# Design review of a minibinder against Corynebacterium head decoration protein

Target, the head decoration protein from Corynebacterium: MQLAPKYQVRGEVTDQKWLGSAHATDNARTITIDGTKLDAFTERGYVPAGTPLTEATGGKFAPATASDELAGFLLVDQPVGSTSDVIAPLLDHGSIRVKFLPEGAPDVTAMPANPHFIFVKEA

Starting binder: SDYDDPLYRLLFNTFLANFLNYHENPGDYSEKQKERFFEILVRQLRSLRRFLRRHPEIRDYAIRRYPEFRDFYYRYGQ

Structure prediction before any mutation:
């Protein structure tokens, strides 16, 4: 009963480095992102998975700034092309390995606290 | 294993919504944006291959319902 053969990792969404836990289903839901708030990502062509998001007026979401209340994290790369609103998966609870969040993200540990997240700093 | 069917069902639904919206509104995108959108959609479909193999009823319905998805799936998603 020692070691069993290990499963093969195939680049599953739950394998992202910024995720501290593989239990995303209890912590994910569908949201609408305001397409007019995505101008910073137009040249790149997408919003990277792990981008911190905030809830704005009208129940739509946008990339968070350092002063915003953190709503959660974008779970997958989101293509950007028009100013139309887009549907995306939000992670709204969990453990986050902050070292692996996308470059340019605000410091989530300095934002107003959200008790649904645990921020893990790498030693 | 740790395969999470409810998560991947949510991810397929958001992928498909983005895929269909892209195909419904092609004039909203520059040629460079179309290339990036396409590359991301291919990568996302490939990450959903296991889910679609486990749920042929979902796969086959989407193929029947959306001809654009059918062609994309046969080229990149098998």
């Amino acid at each position: 009963m020692q070691l069993a053969p290990k499963y093969q990792v195939r680049g599953e969404v739950t394998d992202q480095k910024w995720l501290g836990s593989a239990h995303a289903t209890d912590n994910a839901r569908t949201i609408t992102i305001d397409g007019t708030k995505l101008d910073a990502f137009t040249e790149r062509g997408y919003v990277p998975a792990g981008t911190p998001l905030t809830e704005a007026t009208g129940g739509k979401f946008a990339p968070a700034t350092a002063s915003d209340e953190l709503a959660g994290f974008l779970l997958v790369d989101q293509p950007v092309g028009s100013t139309s609103d887009v549907i995306a998966p939000l992670l709204d609870h969990g453990s986050i390995r902050v070292k692996f969040l996308p470059e340019g993200a605000p410091d989530v540990t300095a934002m107003p606290a959200n008790p649904h997240f645990i921020f893990v700093k790498e030693a | 294993s740790d395969y999470d069917d409810p998560l991947y069902r949510l991810l397929f639904n958001t992928f498909l919504a983005n895929f269909l919206n892209y195909h419904e509104n092609p004039g909203d995108y520059s040629e460079k944006q179309k290339e990036r959108f396409f590359e991301i959609l291919v990568r996302q479909l490939r990450s959903l291959r296991r889910f679609l193999r486990r749920h042929p009823e979902i796969r086959d319905y989407a193929i029947r319902r959306y001809p654009e998805f059918r062609d994309f799936y046969y080229r990149y998603g098998q």

All structures, and the effect of every swap, were inferred from computed predictions rather than measured.

Step 1. D2Y left the prediction essentially unchanged. Neither aspartate nor tyrosine at this loop position made lasting contact with the target. Nearby, binder D4 lost some of its hold on target T25, at no apparent cost. The starting design remained the running best.

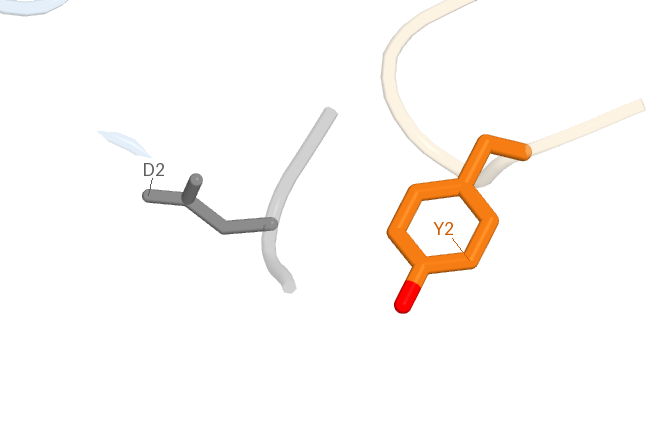
D2Y with the old binder laid onto the new pose, the old side chain gray and the new orange; target residues, blue in close-ups, are too distant to appear. The close-ups each come from a single predicted structure, whose polar contacts are dashed; only those that persist from model to model count as bonds in the text.

Step 2. D4T was computed to be about neutral. The loop aspartate had hydrogen-bonded to both the side chain and backbone of target T25, whereas threonine found no regular partner and the binder shifted. Those bonds therefore seemed dispensable, but the swap was not kept.

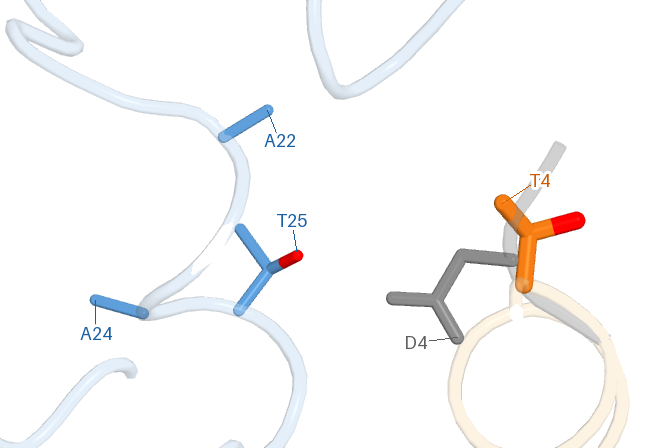
D4T with target A22, A24 and T25.

Step 3. L7N+L10E+T14Q brought a large predicted loss. In helix 1, binder L7 had rested against target T25, and binder L10 against target A28, R29 and P89. The binder now docked differently: its N7 met target T30, its E10 only grazed the surface, and its Q14 bonded to the backbone of target I87. Making both leucines polar plausibly removed useful nonpolar contact, though no swap was isolated.

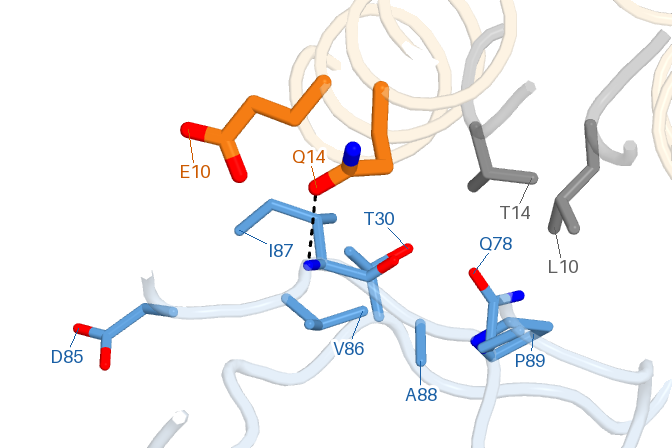
T14Q and L10E with target T30, Q78 and D85 through P89.

Step 4. L7V+T14V+R36H was disfavored by the calculation. Both valines kept the target neighbors of the residues they replaced. In helix 2, binder R36 had lain against target G45, while the shorter histidine merely brushed target R44. The pose moved and binder Y8 lost its hydrogen bond to target E12, leaving several possible causes.

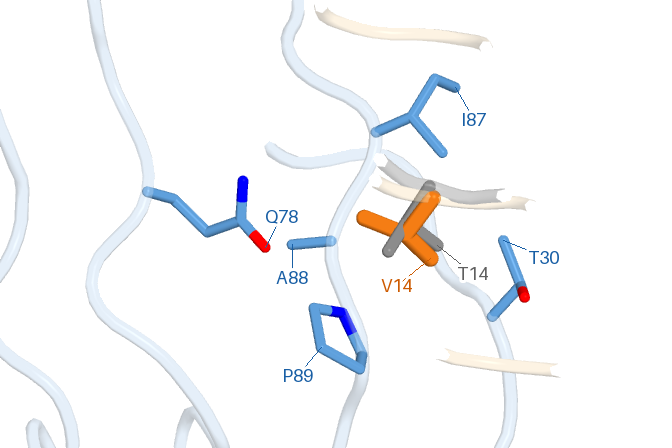
T14V with target T30, Q78, I87, A88 and P89.

Step 5. D4S made no appreciable difference to the calculation. Serine exchanged the aspartate's bonds to target T25 for a hydrogen bond to target D26, and binder Y8 let go of target E12. This end of the binder seemed to tolerate several arrangements. The running best was still the starting design.

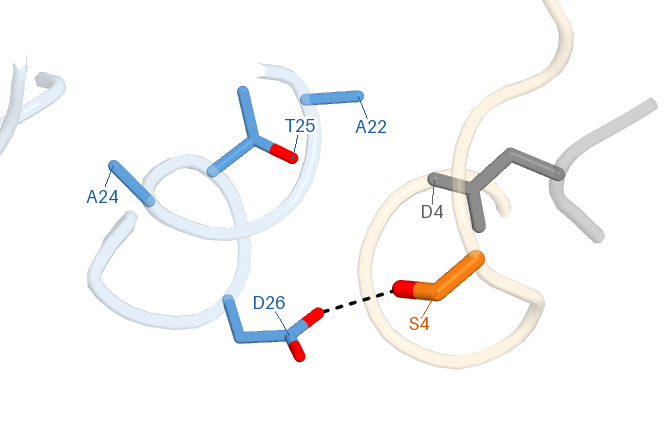
D4S with target A22, A24, T25 and D26.

Step 6. D4S+T14Q+L41M produced a predicted gain and became the running best. Like the threonine before it, binder Q14 lay against target I87, A88 and P89, but its longer amide side chain also hydrogen-bonded to target T30 and the A88 backbone. In helix 2, M41 reached target P79, where leucine had made no regular contact; flexible, nonpolar methionine suits a proline ring. Binder S4 again bonded to target D26. Since D4S alone had been neutral, the gain probably came from one or both of the other swaps. In the shifted pose, binder D28 was hydrogen-bonded along the target's S82–S84 loop.

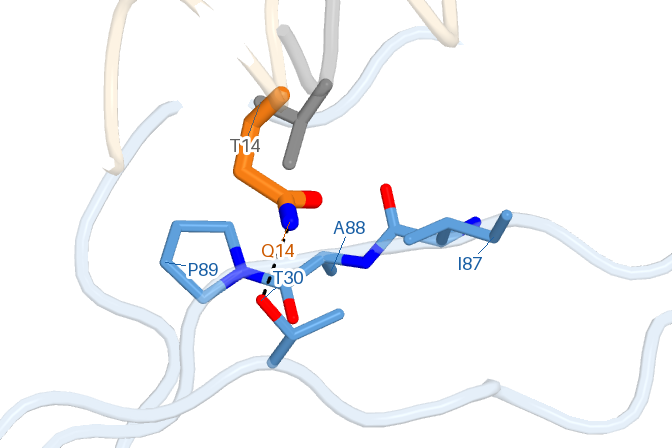
T14Q with target T30, I87, A88 and P89.

Step 7. L7H+D28S+Y76M was strongly disfavored by the calculation. Binder H7 added hydrogen bonds to target T25, and M76, in helix 4, reached target Y7. However, the bonds from binder D28 to target S82, T83 and S84 gave way to a glancing serine contact. A carboxylate can accept bonds from backbone amides and hydroxyls together, which serine can hardly match, so this was the likeliest source of the loss.

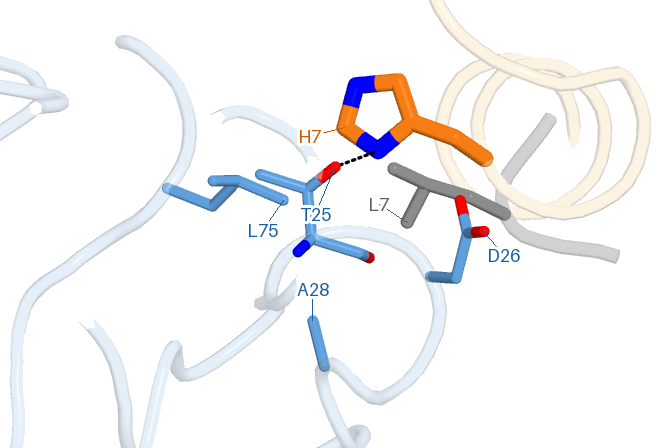
L7H with target T25, D26, A28 and L75.

Step 8. L7V+Q44V+S47E was expected to give a weaker binder. Binder V7 scarcely reached target T25, and valine could not replace the hydrogen bond from binder Q44 to the backbone of target D77. Binder E47 stayed against target V13, putting a charge beside a nonpolar side chain. Any of these could have contributed, and a new salt bridge from binder E39 to target R10 did not compensate.

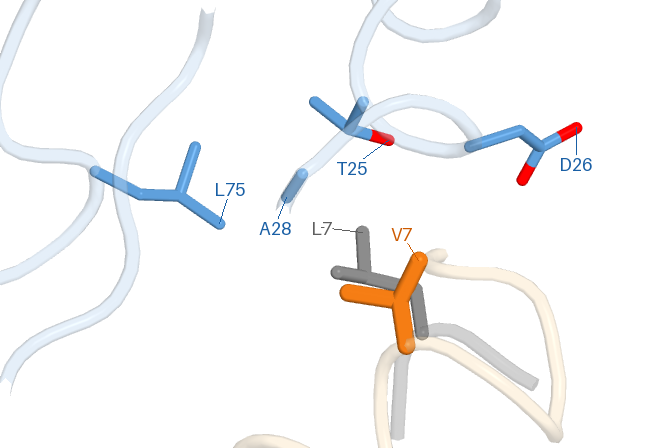
L7V with target T25, D26, A28 and L75.

Step 9. L10F+D28Y+R46P was computed to be highly unfavorable. The binder could not be placed reliably, so only the old contacts offered clues. Tyrosine removed the carboxylate that had held target S82–S84, phenylalanine added bulk where leucine had met target R29, and proline may have disrupted the binder's helix 2.

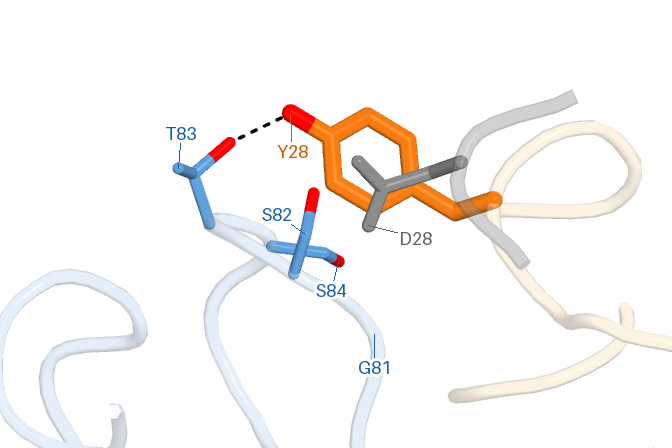
D28Y with target G81, S82, T83 and S84.

Step 10. S4D, restoring the original residue, was favored by the calculation. The contacts did not explain why: a hydrogen bond to target D26 was replaced by a close approach of negative charges, normally a liability. The accompanying shift may have mattered, as binder Y8, N18 and D28 settled against target V13, I87 and T83, respectively, although other contacts were lost. This became the running best, with T14Q+L41M carried forward.

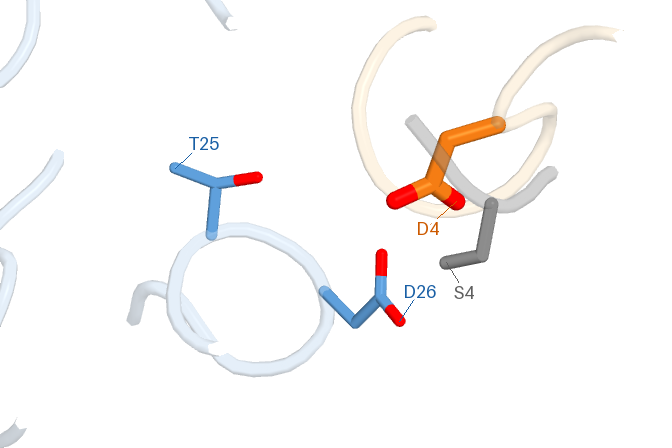
S4D with target T25 and D26.

Step 11. N18W+D28H+Q33W led to a steep predicted loss. No dependable pose emerged. Binder N18 had bonded to the backbone of target I87, while binder D28 and Q33 had fitted against the target's G81–S84 loop. Bulky rings probably suited these close approaches to the backbone poorly.

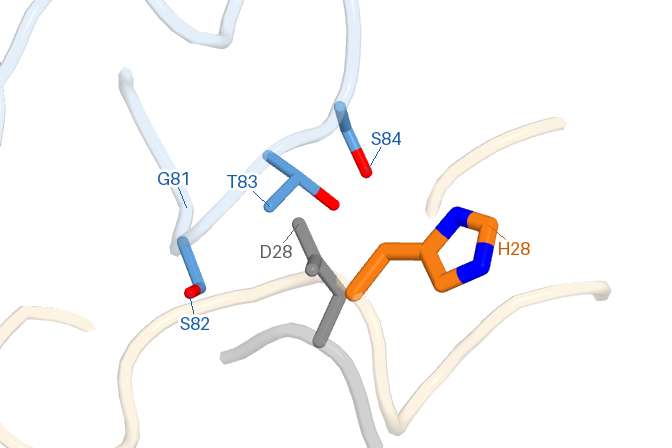
D28H, with the variant laid onto the earlier design's pose, beside target G81 through S84.

Step 12. Y3F+L7F+Y29R was expected to hurt badly, and the docking became uncertain. Binder Y3 had lacked a regular partner, but binder L7 had leaned on target V13, and binder Y29 had covered target V80 and G81. Crowding at position 7, or a charge in place of the ring at 29, could have been responsible.

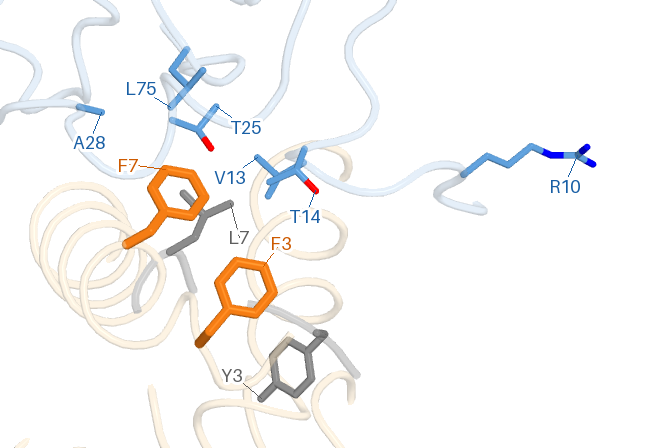
L7F and Y3F with target R10, V13, T14, T25, A28 and L75.

Step 13. D4N+F37L+R50F was heavily disfavored in the prediction. Binder N4 replaced the charge conflict with a hydrogen bond to target D26, binder L37 still met target P79, and binder F50 only skimmed target V9. Elsewhere, binder D28 lost hydrogen bonds to target S82 and T83. Perhaps the smaller residue at 37 supported that target loop less well, but it was not tested alone.

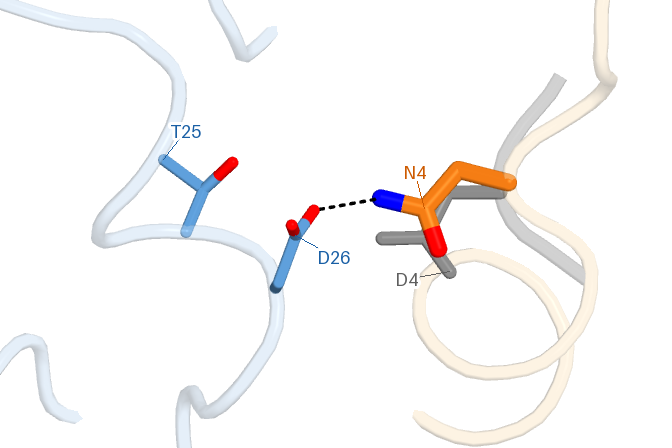
D4N with target T25 and D26.

Step 14. L10Y+R36A+R43K came out as a large computed loss. Binder K43 preserved the salt bridge to target D77, but alanine at 36 gave up the arginine's bond to the target R44 backbone and its contact with target Y46. Binder Y10 met target T30 and P89 instead of R29, while binder Q14 and L11 lost those same partners. The tyrosine may thus have displaced its neighbors as helix 2 lost support.

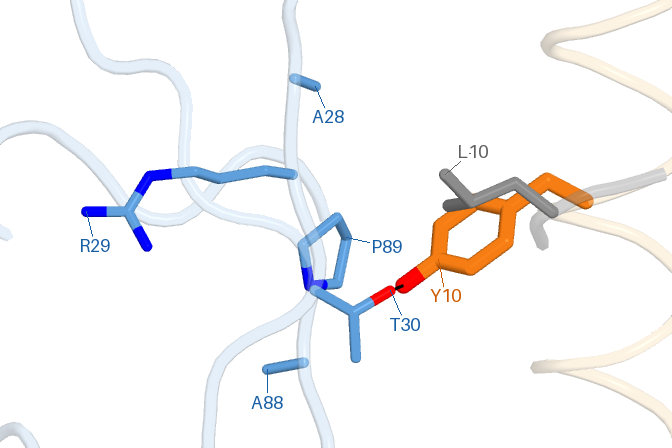
L10Y with target A28, R29, T30, A88 and P89.

Step 15. I58Y was computed to be unfavorable. Neither residue at this helix 3 position engaged the target, yet the pose moved, and binder Y8 and Q14 sat less closely against target V13 and T30. The effect was presumably indirect, perhaps through the larger ring altering how the binder's helices fitted together.

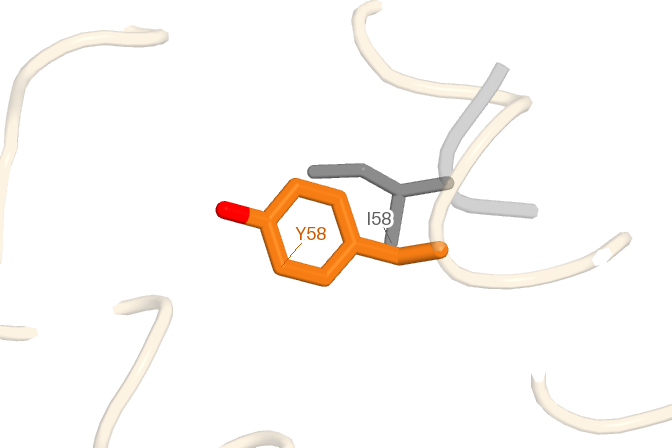
I58Y, with no target residue near enough to be drawn.

Step 16. Y29F resulted in a predicted loss. The ring still covered target V80 and G81, and the deleted hydroxyl had shown no hydrogen bond to the target. Local contacts therefore gave no explanation, though the hydroxyl might have helped organize the binder's own loop.

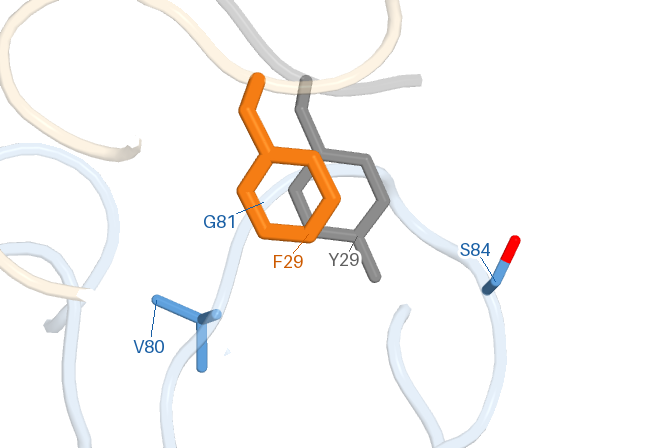
Y29F with target V80, G81 and S84.

Step 17. L7A+R36K+F37R was expected to make a much weaker binder, and its placement could not be trusted. The swaps shortened the side chain that had met target V13, removed the guanidinium beside the target R44 backbone, and put a charge where an aromatic ring had met target P79. The last seemed the poorest chemical match, although the effects could not be separated.

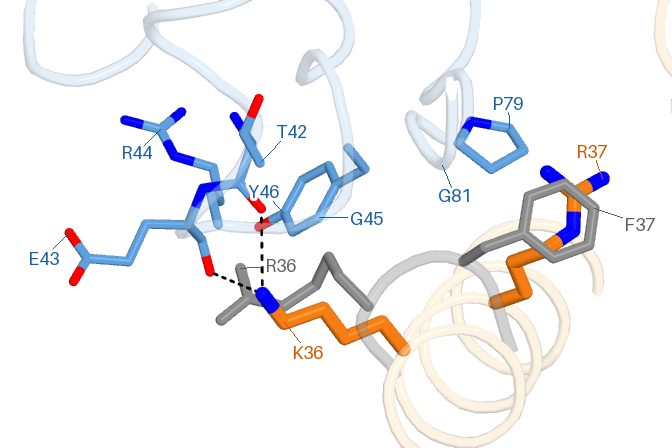
R36K and F37R with target T42 through Y46, P79 and G81.

Step 18. D2Y, repeated on the current running best, was disfavored by the calculation. Position 2 again had no lasting target partner, but binder N18 lost its bond to the target I87 backbone and bonded to target Q78 instead. The cause was unclear. Compared with step 1, this showed that a swap's computed effect can depend on the surrounding sequence.

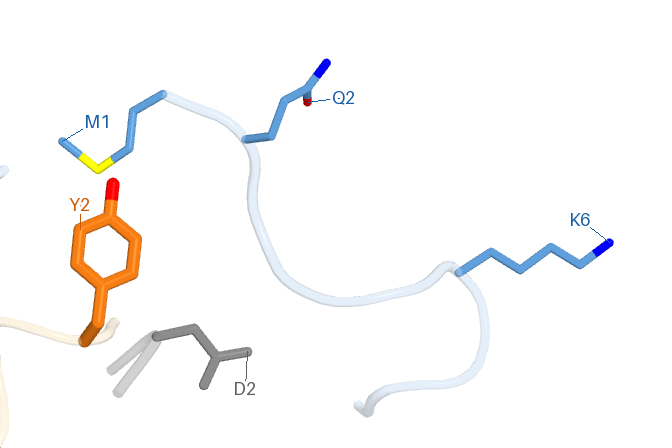
D2Y with target M1, Q2 and K6.

Step 19. Q14I+I40V+M41Y was expected to hurt. Isoleucine kept the glutamine's neighbors but could not hydrogen-bond to target T30. Binder V40 and Y41 both stayed against target P79, while binder D28 eased away from target T83. The result fitted a role for the amide at 14, though a poorer fit around target P79 was also possible.

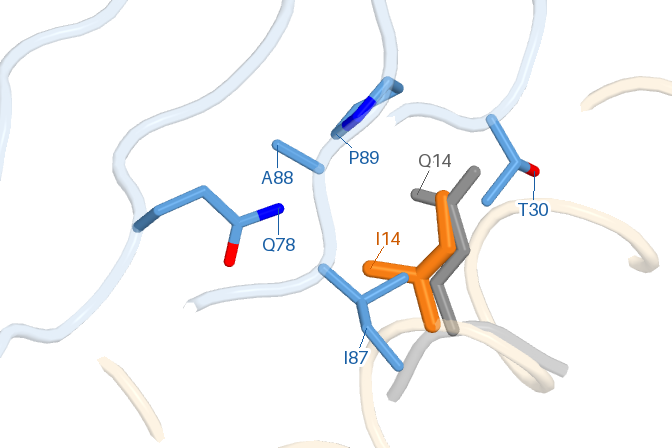
Q14I with target T30, Q78, I87, A88 and P89.

The best design overall came from step 10 and differed from the start only by T14Q+L41M. It represented a large predicted gain over the starting binder, with a confidently modelled interface.

Final binder: SDYDDPLYRLLFNQFLANFLNYHENPGDYSEKQKERFFEIMVRQLRSLRRFLRRHPEIRDYAIRRYPEFRDFYYRYGQ

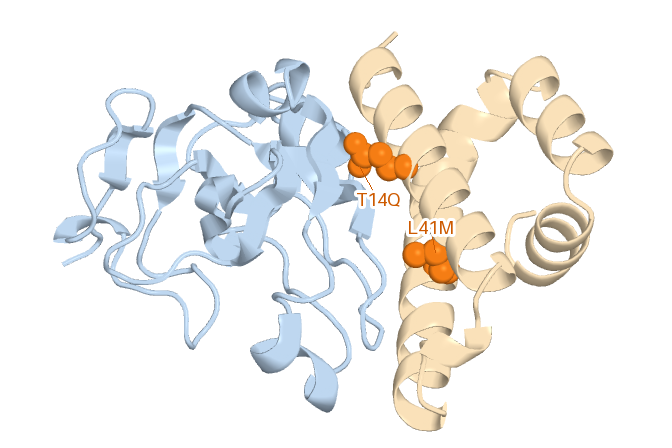
The final complex, with the target pale blue, the binder pale orange and the side chains changed by T14Q+L41M as orange spheres.

For this target, the predictions favored a binder that engaged three adjoining surfaces. Along the target strands bearing T30 and I87–P89, helix 1 supplied hydrogen-bonding amides at Q14 and N18. Beside them, binder L7, Y8, L10 and L11 laid largely nonpolar side chains against target V13, R29 and P89. At the target's V80–S84 loop, the preferred binder residues were a compact carboxylate at 28 and tyrosine, rather than phenylalanine, at 29. Around target P79, helix 2 offered a nonpolar cluster of F37, I40 and M41. Long polar side chains flanked it, with binder R36 reaching the target R44 backbone, and binder R43 and Q44 holding target D77 by a salt bridge and a backbone hydrogen bond.

The calculations disfavored designs that replaced binder D28, put charge or extra bulk into the nonpolar contacts, or shortened binder R36, F37 or Q44. Most of that evidence came from combined swaps, so it applies less firmly to any one position. The predictions also favored keeping binder D2 and I58 over tyrosine despite their lack of target contact, and D4 over serine in the final sequence despite its acidic neighbor on the target.